The target was a DUF4219 domain-containing protein from the spider Araneus ventricosus, or possibly one domain of it. Its binding site was a helical surface bordered by a short strand near the N-terminus.

Target sequence: MEFRAHVDKLLGASNWSKWKRQVELLLRHHDVRELISGDRVCPVLAEDATPEVTVLYEKSRKSFMKDDSLAQLALVGSMDDANVELTATCDSATSIWEKLLSVYEQSLTSRLAHGAVFPE

Starting minibinder, 90 residues: MSEIEKALEEAKKEVEGLSPEELRKNGKSLFKHFFLMLLKAPEEESFDYEIKTEGDLVTVKINGDEITMPKEVFLFGIKQYRQYLKKKAQ

Folding the sequences together gives this model.
Amino acid sequence: MEFRAHVDKLLGASNWSKWKRQVELLLRHHDVRELISGDRVCPVLAEDATPEVTVLYEKSRKSFMKDDSLAQLALVGSMDDANVELTATCDSATSIWEKLLSVYEQSLTSRLAHGAVFPE
Amino acid sequence: MSEIEKALEEAKKEVEGLSPEELRKNGKSLFKHFFLMLLKAPEEESFDYEIKTEGDLVTVKINGDEITMPKEVFLFGIKQYRQYLKKKAQ
């Protein structure tokens, strides 16, 4: 699959929504959007797997690792230094995405519940 | 010119013209080339990005720099780059 994109770097809250949209399109073109949406997770080998199941698992795991690396590159390559530092300890595309959501999409209701009395 | 750009030009020469079979034998030189591409990318204000996969080979183009490498070199390169960024952030 061939794919070309131009993505402005994430600077923070000021361009988060635009950056998110651009990056989601990029990840969809690489068929890796499901990694950040949670629809695709790292394969797990069953305890009593047959040789046939083990072969399928290894193929699936290698495919997952390649796709996760593609997603990580797309995310990190599209960030400024502050956001790279923010996500530096994350080990997967999913964890990077979840970290960004927690910083930039925390709801006002959630913040009110944790830091103050609910007004209503 | 920057140390990264100078090193990148030298790394490109090491892997120039390799056949698909030769790519599978030259992992160290390909990793060096790929890692330098990743180090150079933050020096630019935008990110122009292209990836193609074909069998066990991955082609990555970033802001005009291009490399084709075995999937294992790509995986290792991304892992090493993320580790580098983690250490730099500390």

All structures and binding outcomes here were predicted by a model, and none was measured experimentally.

The binder's first strand paired with the target's backbone at A5 and V7, while its fourth helix lay across target residues including M65, S69, L73 and V84. Each step mutated the best design so far, and only improvements were carried forward.

The first step, L75I in the fourth helix, made the binder more likely to bind, by the model, and was kept. Both side chains rested against the target's M65 and K66. Nearby, binder E72 gained a salt bridge to target K62, so the change in branching may have adjusted how the helix sat.

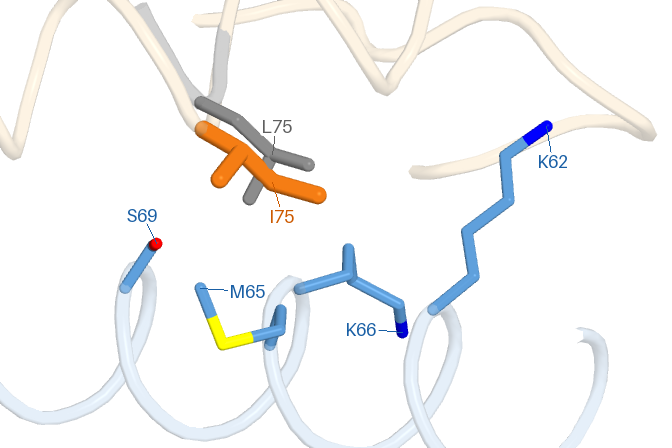
L75I near target M65 and K66, with the old side chain gray, the new one orange and target residues blue. The close-ups each come from a single predicted structure, whose polar contacts are dashed; the text counts only contacts that most of the models share.

Next came D48E in the first strand, and its predicted effect was neutral. Glutamate preserved the charge and still touched target H6, but lacked aspartate's hydrogen bond to it, suggesting that this bond mattered little. D48 stayed.

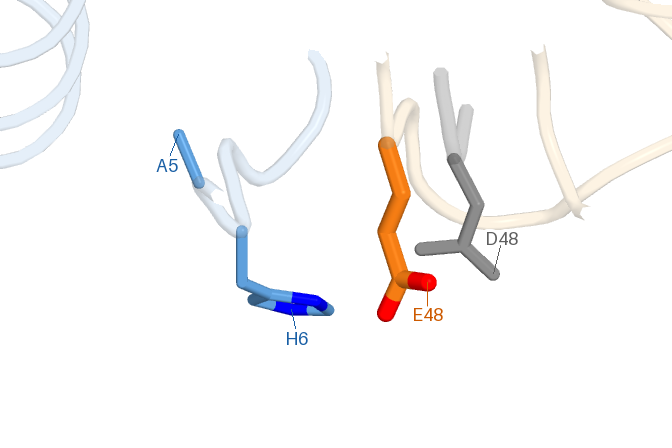
D48E beside target A5 and H6.

The third step paired Y49I in the first strand with I78Y in the fourth helix. The predicted effect was strongly positive, and both were carried forward. I49 kept the backbone pairing with target A5 and brought a nonpolar side chain against target L73. Y78 retained contact with the target's S69 and L73 and added a hydrogen bond to its Q72 backbone. This step alone could not divide the credit.

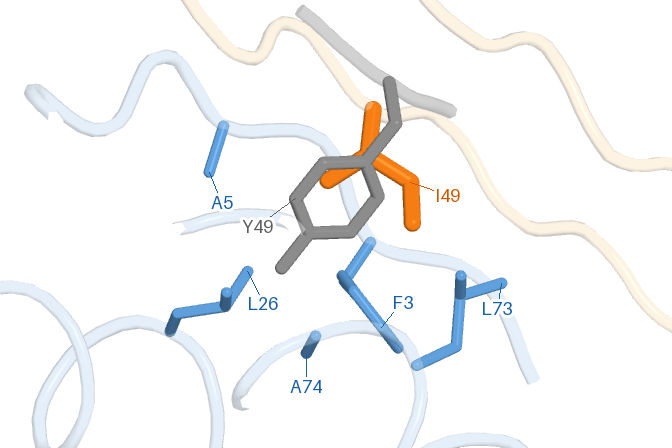
Y49I among target A5, L26, L73 and A74.

With I62V in the second strand and Y78E, the model rated binding far less likely. The shorter V62 no longer reached target L73, and E78 also left it while forming a hydrogen bond to target S69. Uncovering that leucine and placing a charge nearby were both plausible costs.

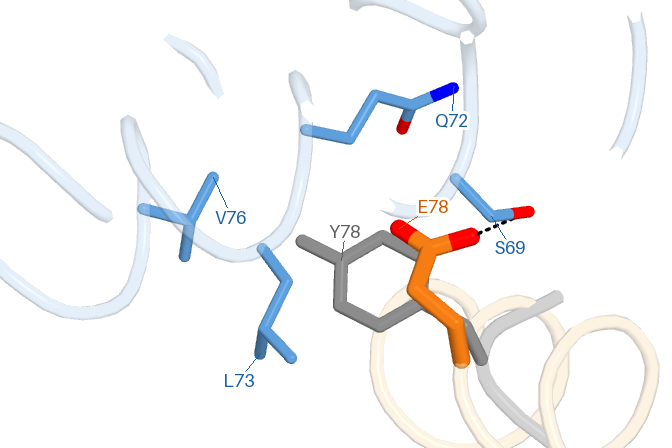
Y78E with target S69, Q72, L73 and V76.

F47V and T53S, both in the first strand, left predicted binding about the same and were not adopted. V47 held the backbone pairing with target V7 but traded the ring's contacts with the target's A74, G77 and S78 for one with K9. S53 added a hydrogen bond to target K66, so gains and losses may have balanced.

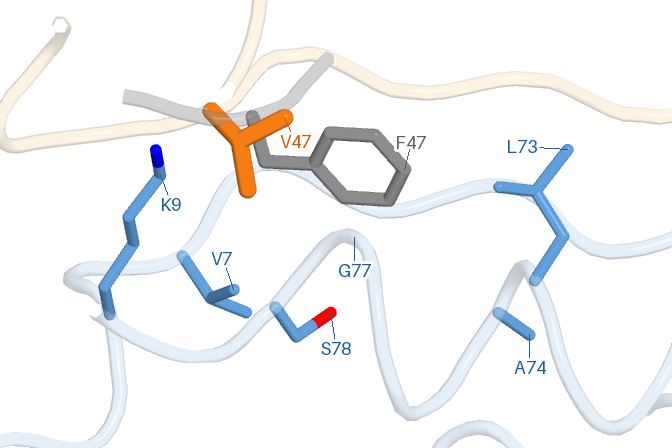
F47V near target V7, K9, A74, G77 and S78.

Two mutations in the fourth helix, Y78H and K86V, had a strongly negative predicted effect. Histidine touched the same target residues as tyrosine, but hydrogen-bonded to S69 instead of the Q72 backbone. V86 settled against target A88, which lysine had only grazed. A more polar ring may have suited target L73 poorly, though K86V could have shared the blame.

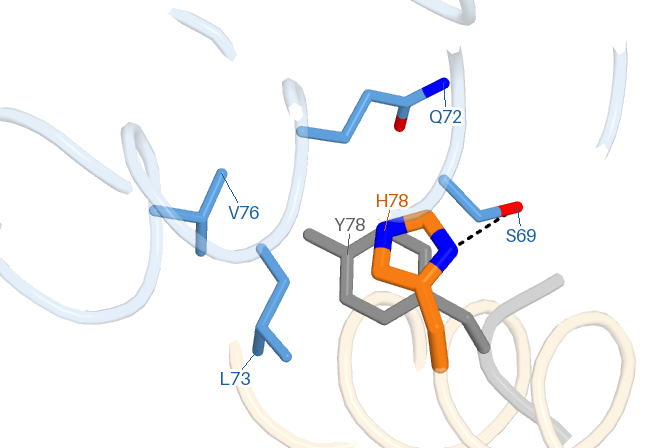
Y78H facing target S69, Q72 and L73.

Combining F47R with I49V made the design far less likely to bind, by the model. Both positions lost their backbone hydrogen bonds, to target V7 and A5 respectively, and binder I51 lost its pairing with target F3. Arginine lay against target K9, while valine made only glancing contact. The strand apparently needed more nonpolar bulk to hold its place.

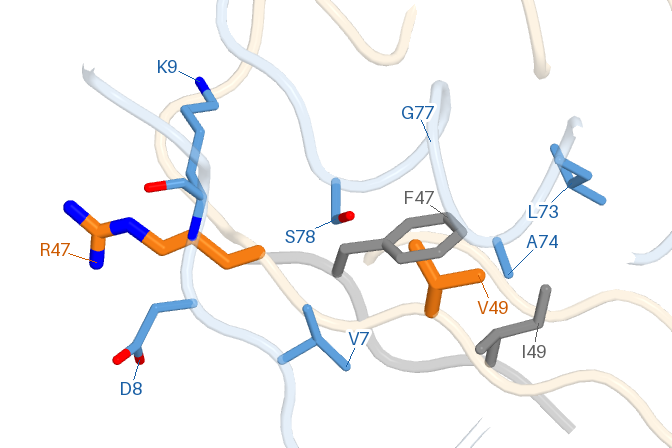
F47R and I49V with target V7, K9, L73 and G77.

F47Y was then tried alone, and the predicted effect was strongly negative. Tyrosine kept the pairing with target V7 and added a hydrogen bond to the target's L73 backbone, but lost contact with its A74. Further along, binder I51 parted from target F3. Accommodating one extra hydroxyl probably shifted the strand, at a cost the new bond could not repay.

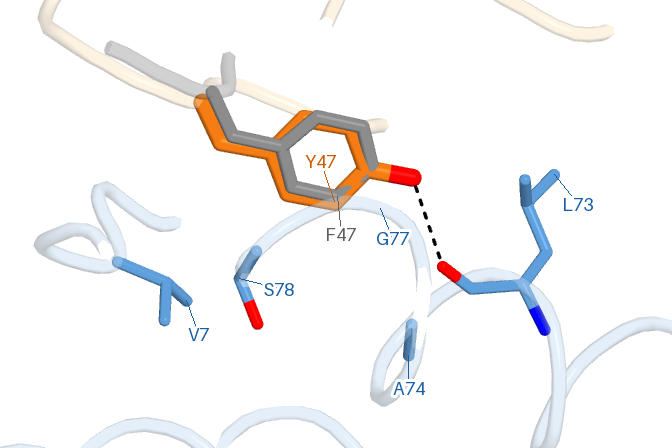
F47Y beside target L73, A74, G77 and S78.

After I75Y and Y78Q, the model judged the binder less likely to bind. Y75 touched the target's K66 and S69, giving up M65. Q78 still reached target L73, but exchanged its contacts with target Q72 for a hydrogen bond to S69. Either the bulk at 75 or the polar amide at 78 could have been responsible.

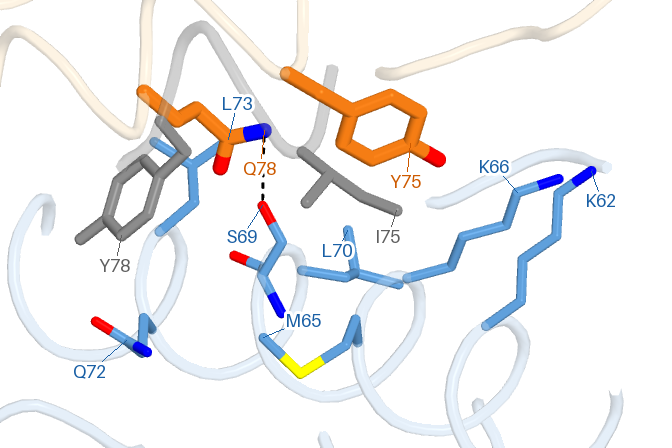
I75Y and Y78Q along target M65, K66, S69, Q72 and L73.

Y78L on its own was neutral in the prediction, so tyrosine stayed. Leucine lay against the target's S69 and L73 without any bond to Q72. This implied that tyrosine's ring and hydroxyl were dispensable, provided a sizeable hydrophobic side chain covered the patch.

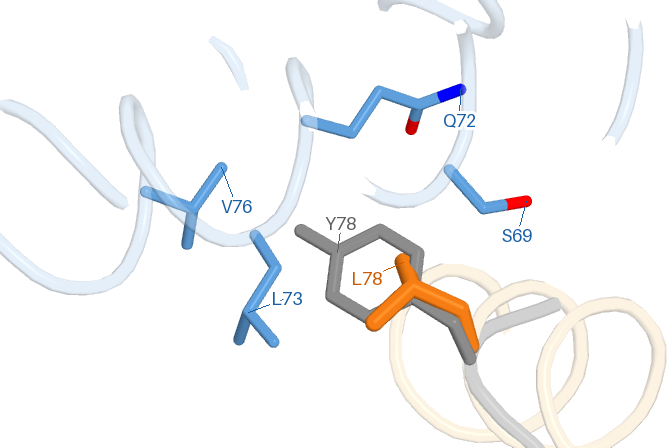
Y78L with target S69, Q72 and L73.

M69L in the third strand, together with Y78A, had a strongly negative predicted effect. Neither side chain at binder position 69 made lasting contact with the target. A78 touched only target L73, leaving S69 and Q72, and binder I49 lost its own contact with L73. Alanine was probably too small, although M69L might also have disturbed the binder's fold.

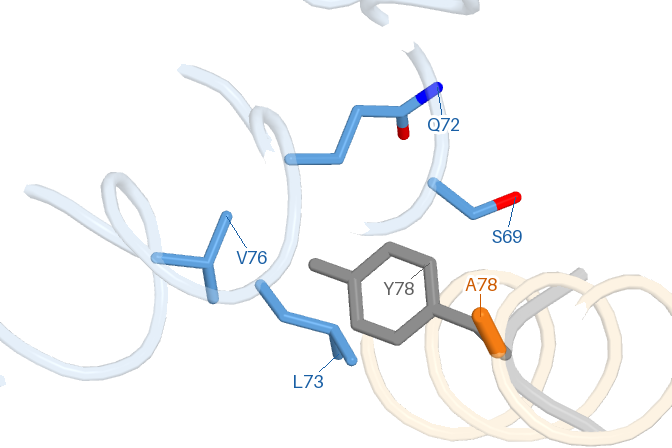
Y78A opposite target S69, Q72 and L73.

The single mutation F74W, in the fourth helix, left the design far less likely to bind, by the model. Tryptophan kept phenylalanine's contacts with the target's K66, S69 and L70 and added L73, yet binder K71 and E72 stopped resting on target K62. The larger ring may have wedged that end of the helix away.

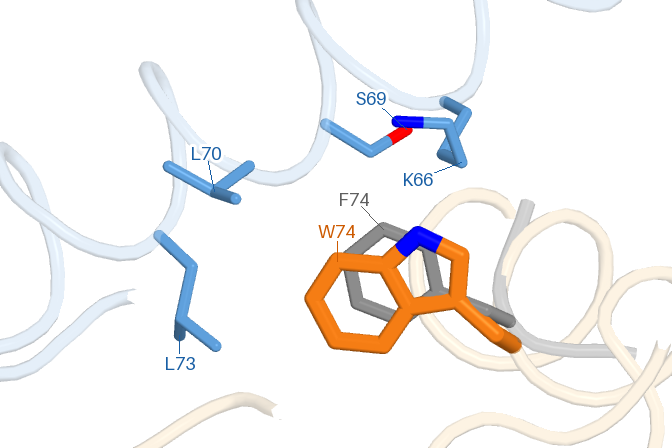
F74W among target K66, S69, L70 and L73.

V58L in the second strand came with Y78I, which restored the starting residue. The predicted effect was positive, making this the best design so far. I78 covered the target's S69 and L73 without tyrosine's bond to Q72, while binder F74 reached target L73 and binder R82 reached target V76. V58 had only brushed target K66 and L58 had no stable contact, so the contacts did not explain any part it played.

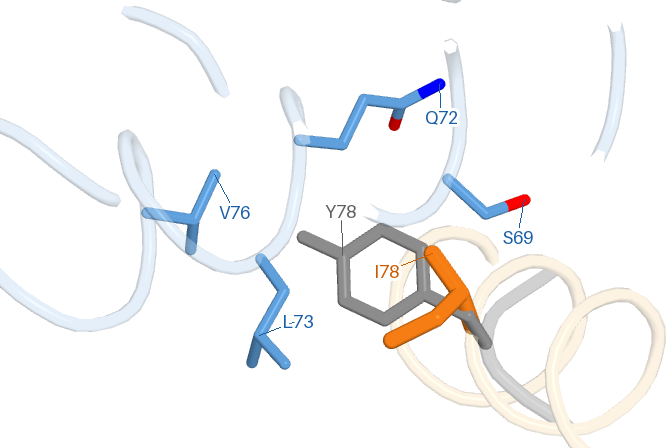
Y78I near target S69, Q72, L73 and V76.

For R82P and L85Y, late in the fourth helix, the predicted effect was strongly negative. Arginine had hydrogen-bonded to target Q72 and the backbone of target T87 and C90, whereas proline merely touched target A88. Y85 kept contact with target V84 and added E85. Proline, which also tends to break helices, was the likelier cause, though it was not tested alone.

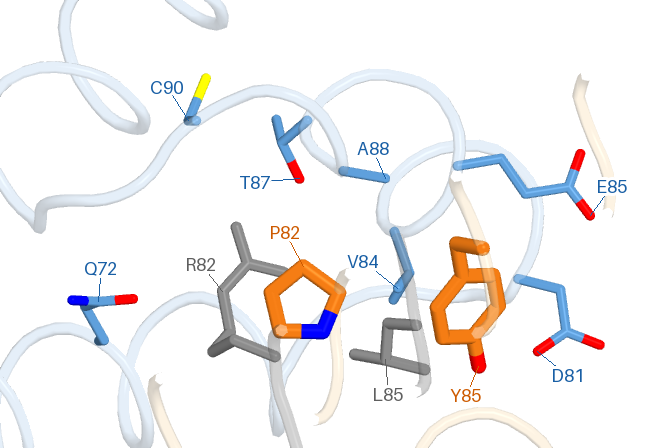
R82P and L85Y with target Q72, V84, E85, T87, A88 and C90.

F47N, with E72Y in the fourth helix, made binding far less likely, by the model. N47 hydrogen-bonded to the target's G77 backbone but gave up the ring's contacts with its L73 and S78. Y72 lost the salt bridge to target K62 and found no replacement. Both losses could have contributed.

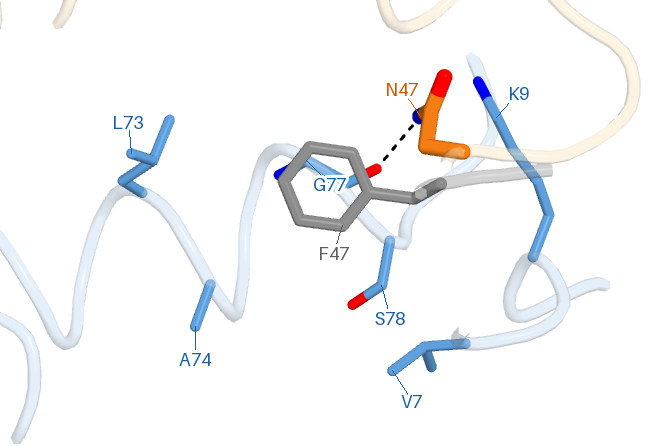
F47N beside target V7, L73, G77 and S78.

D48E was tried again, now with I49L. The predicted effect was positive, and both were kept. E48 lay against the target's A5 and H6 without aspartate's hydrogen bond. L49 lost the backbone pairing with target A5 but added target A74 to its contacts with L26 and L73, while binder E50 and I51 gained hydrogen bonds to target H29 and H30. Leucine may have reseated the strand toward the target's helices, but D48E had been neutral only in an earlier background, so the credit remained shared.

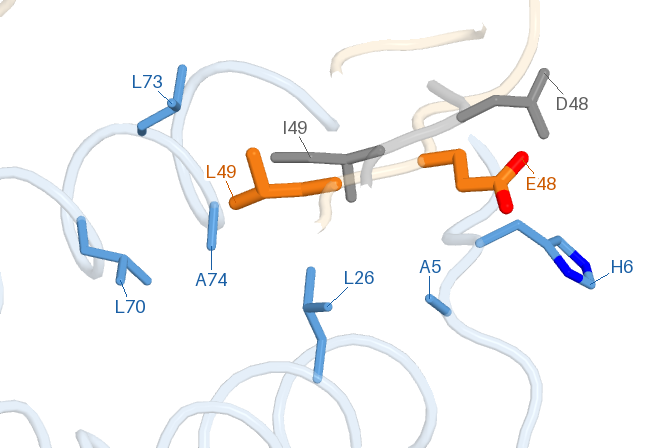
D48E and I49L with target A5, H6, L26, L73 and A74.

This was the best design overall, differing from the start by D48E, I49L, V58L and L75I. By the model, it was far more likely to bind than the start, and its interface was predicted with confidence.

Final sequence: MSEIEKALEEAKKEVEGLSPEELRKNGKSLFKHFFLMLLKAPEEESFELEIKTEGDLLTVKINGDEITMPKEVFIFGIKQYRQYLKKKAQ

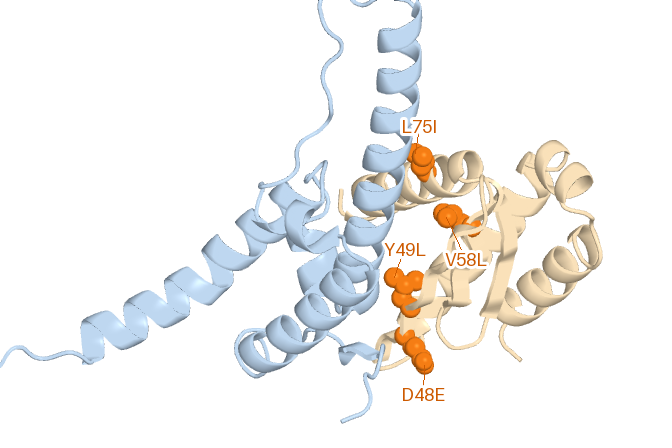
The final complex, with the target pale blue, the binder pale orange and side chains that differ from the start as orange spheres.

The predictions favored a binder that surrounded target L73 with well-fitted hydrophobic side chains. On the binder's first strand, that meant phenylalanine at 47, its backbone paired with target V7, and leucine at 49. On its fourth helix, it meant phenylalanine at 74, isoleucine at 75 and a sizeable hydrophobic residue at 78, where isoleucine, leucine and tyrosine all served. The favored designs also kept polar anchors on either side: binder E72 against target K62, and binder R82 against target Q72, T87 and C90. The clearest things to avoid were tyrosine at 47 and tryptophan at 74, each tested alone. Paired mutations also argued against arginine or asparagine at 47, small or strongly polar residues at 78, and proline at 82. Around this patch, a new hydrogen bond was generally a poor predicted substitute for nonpolar fit.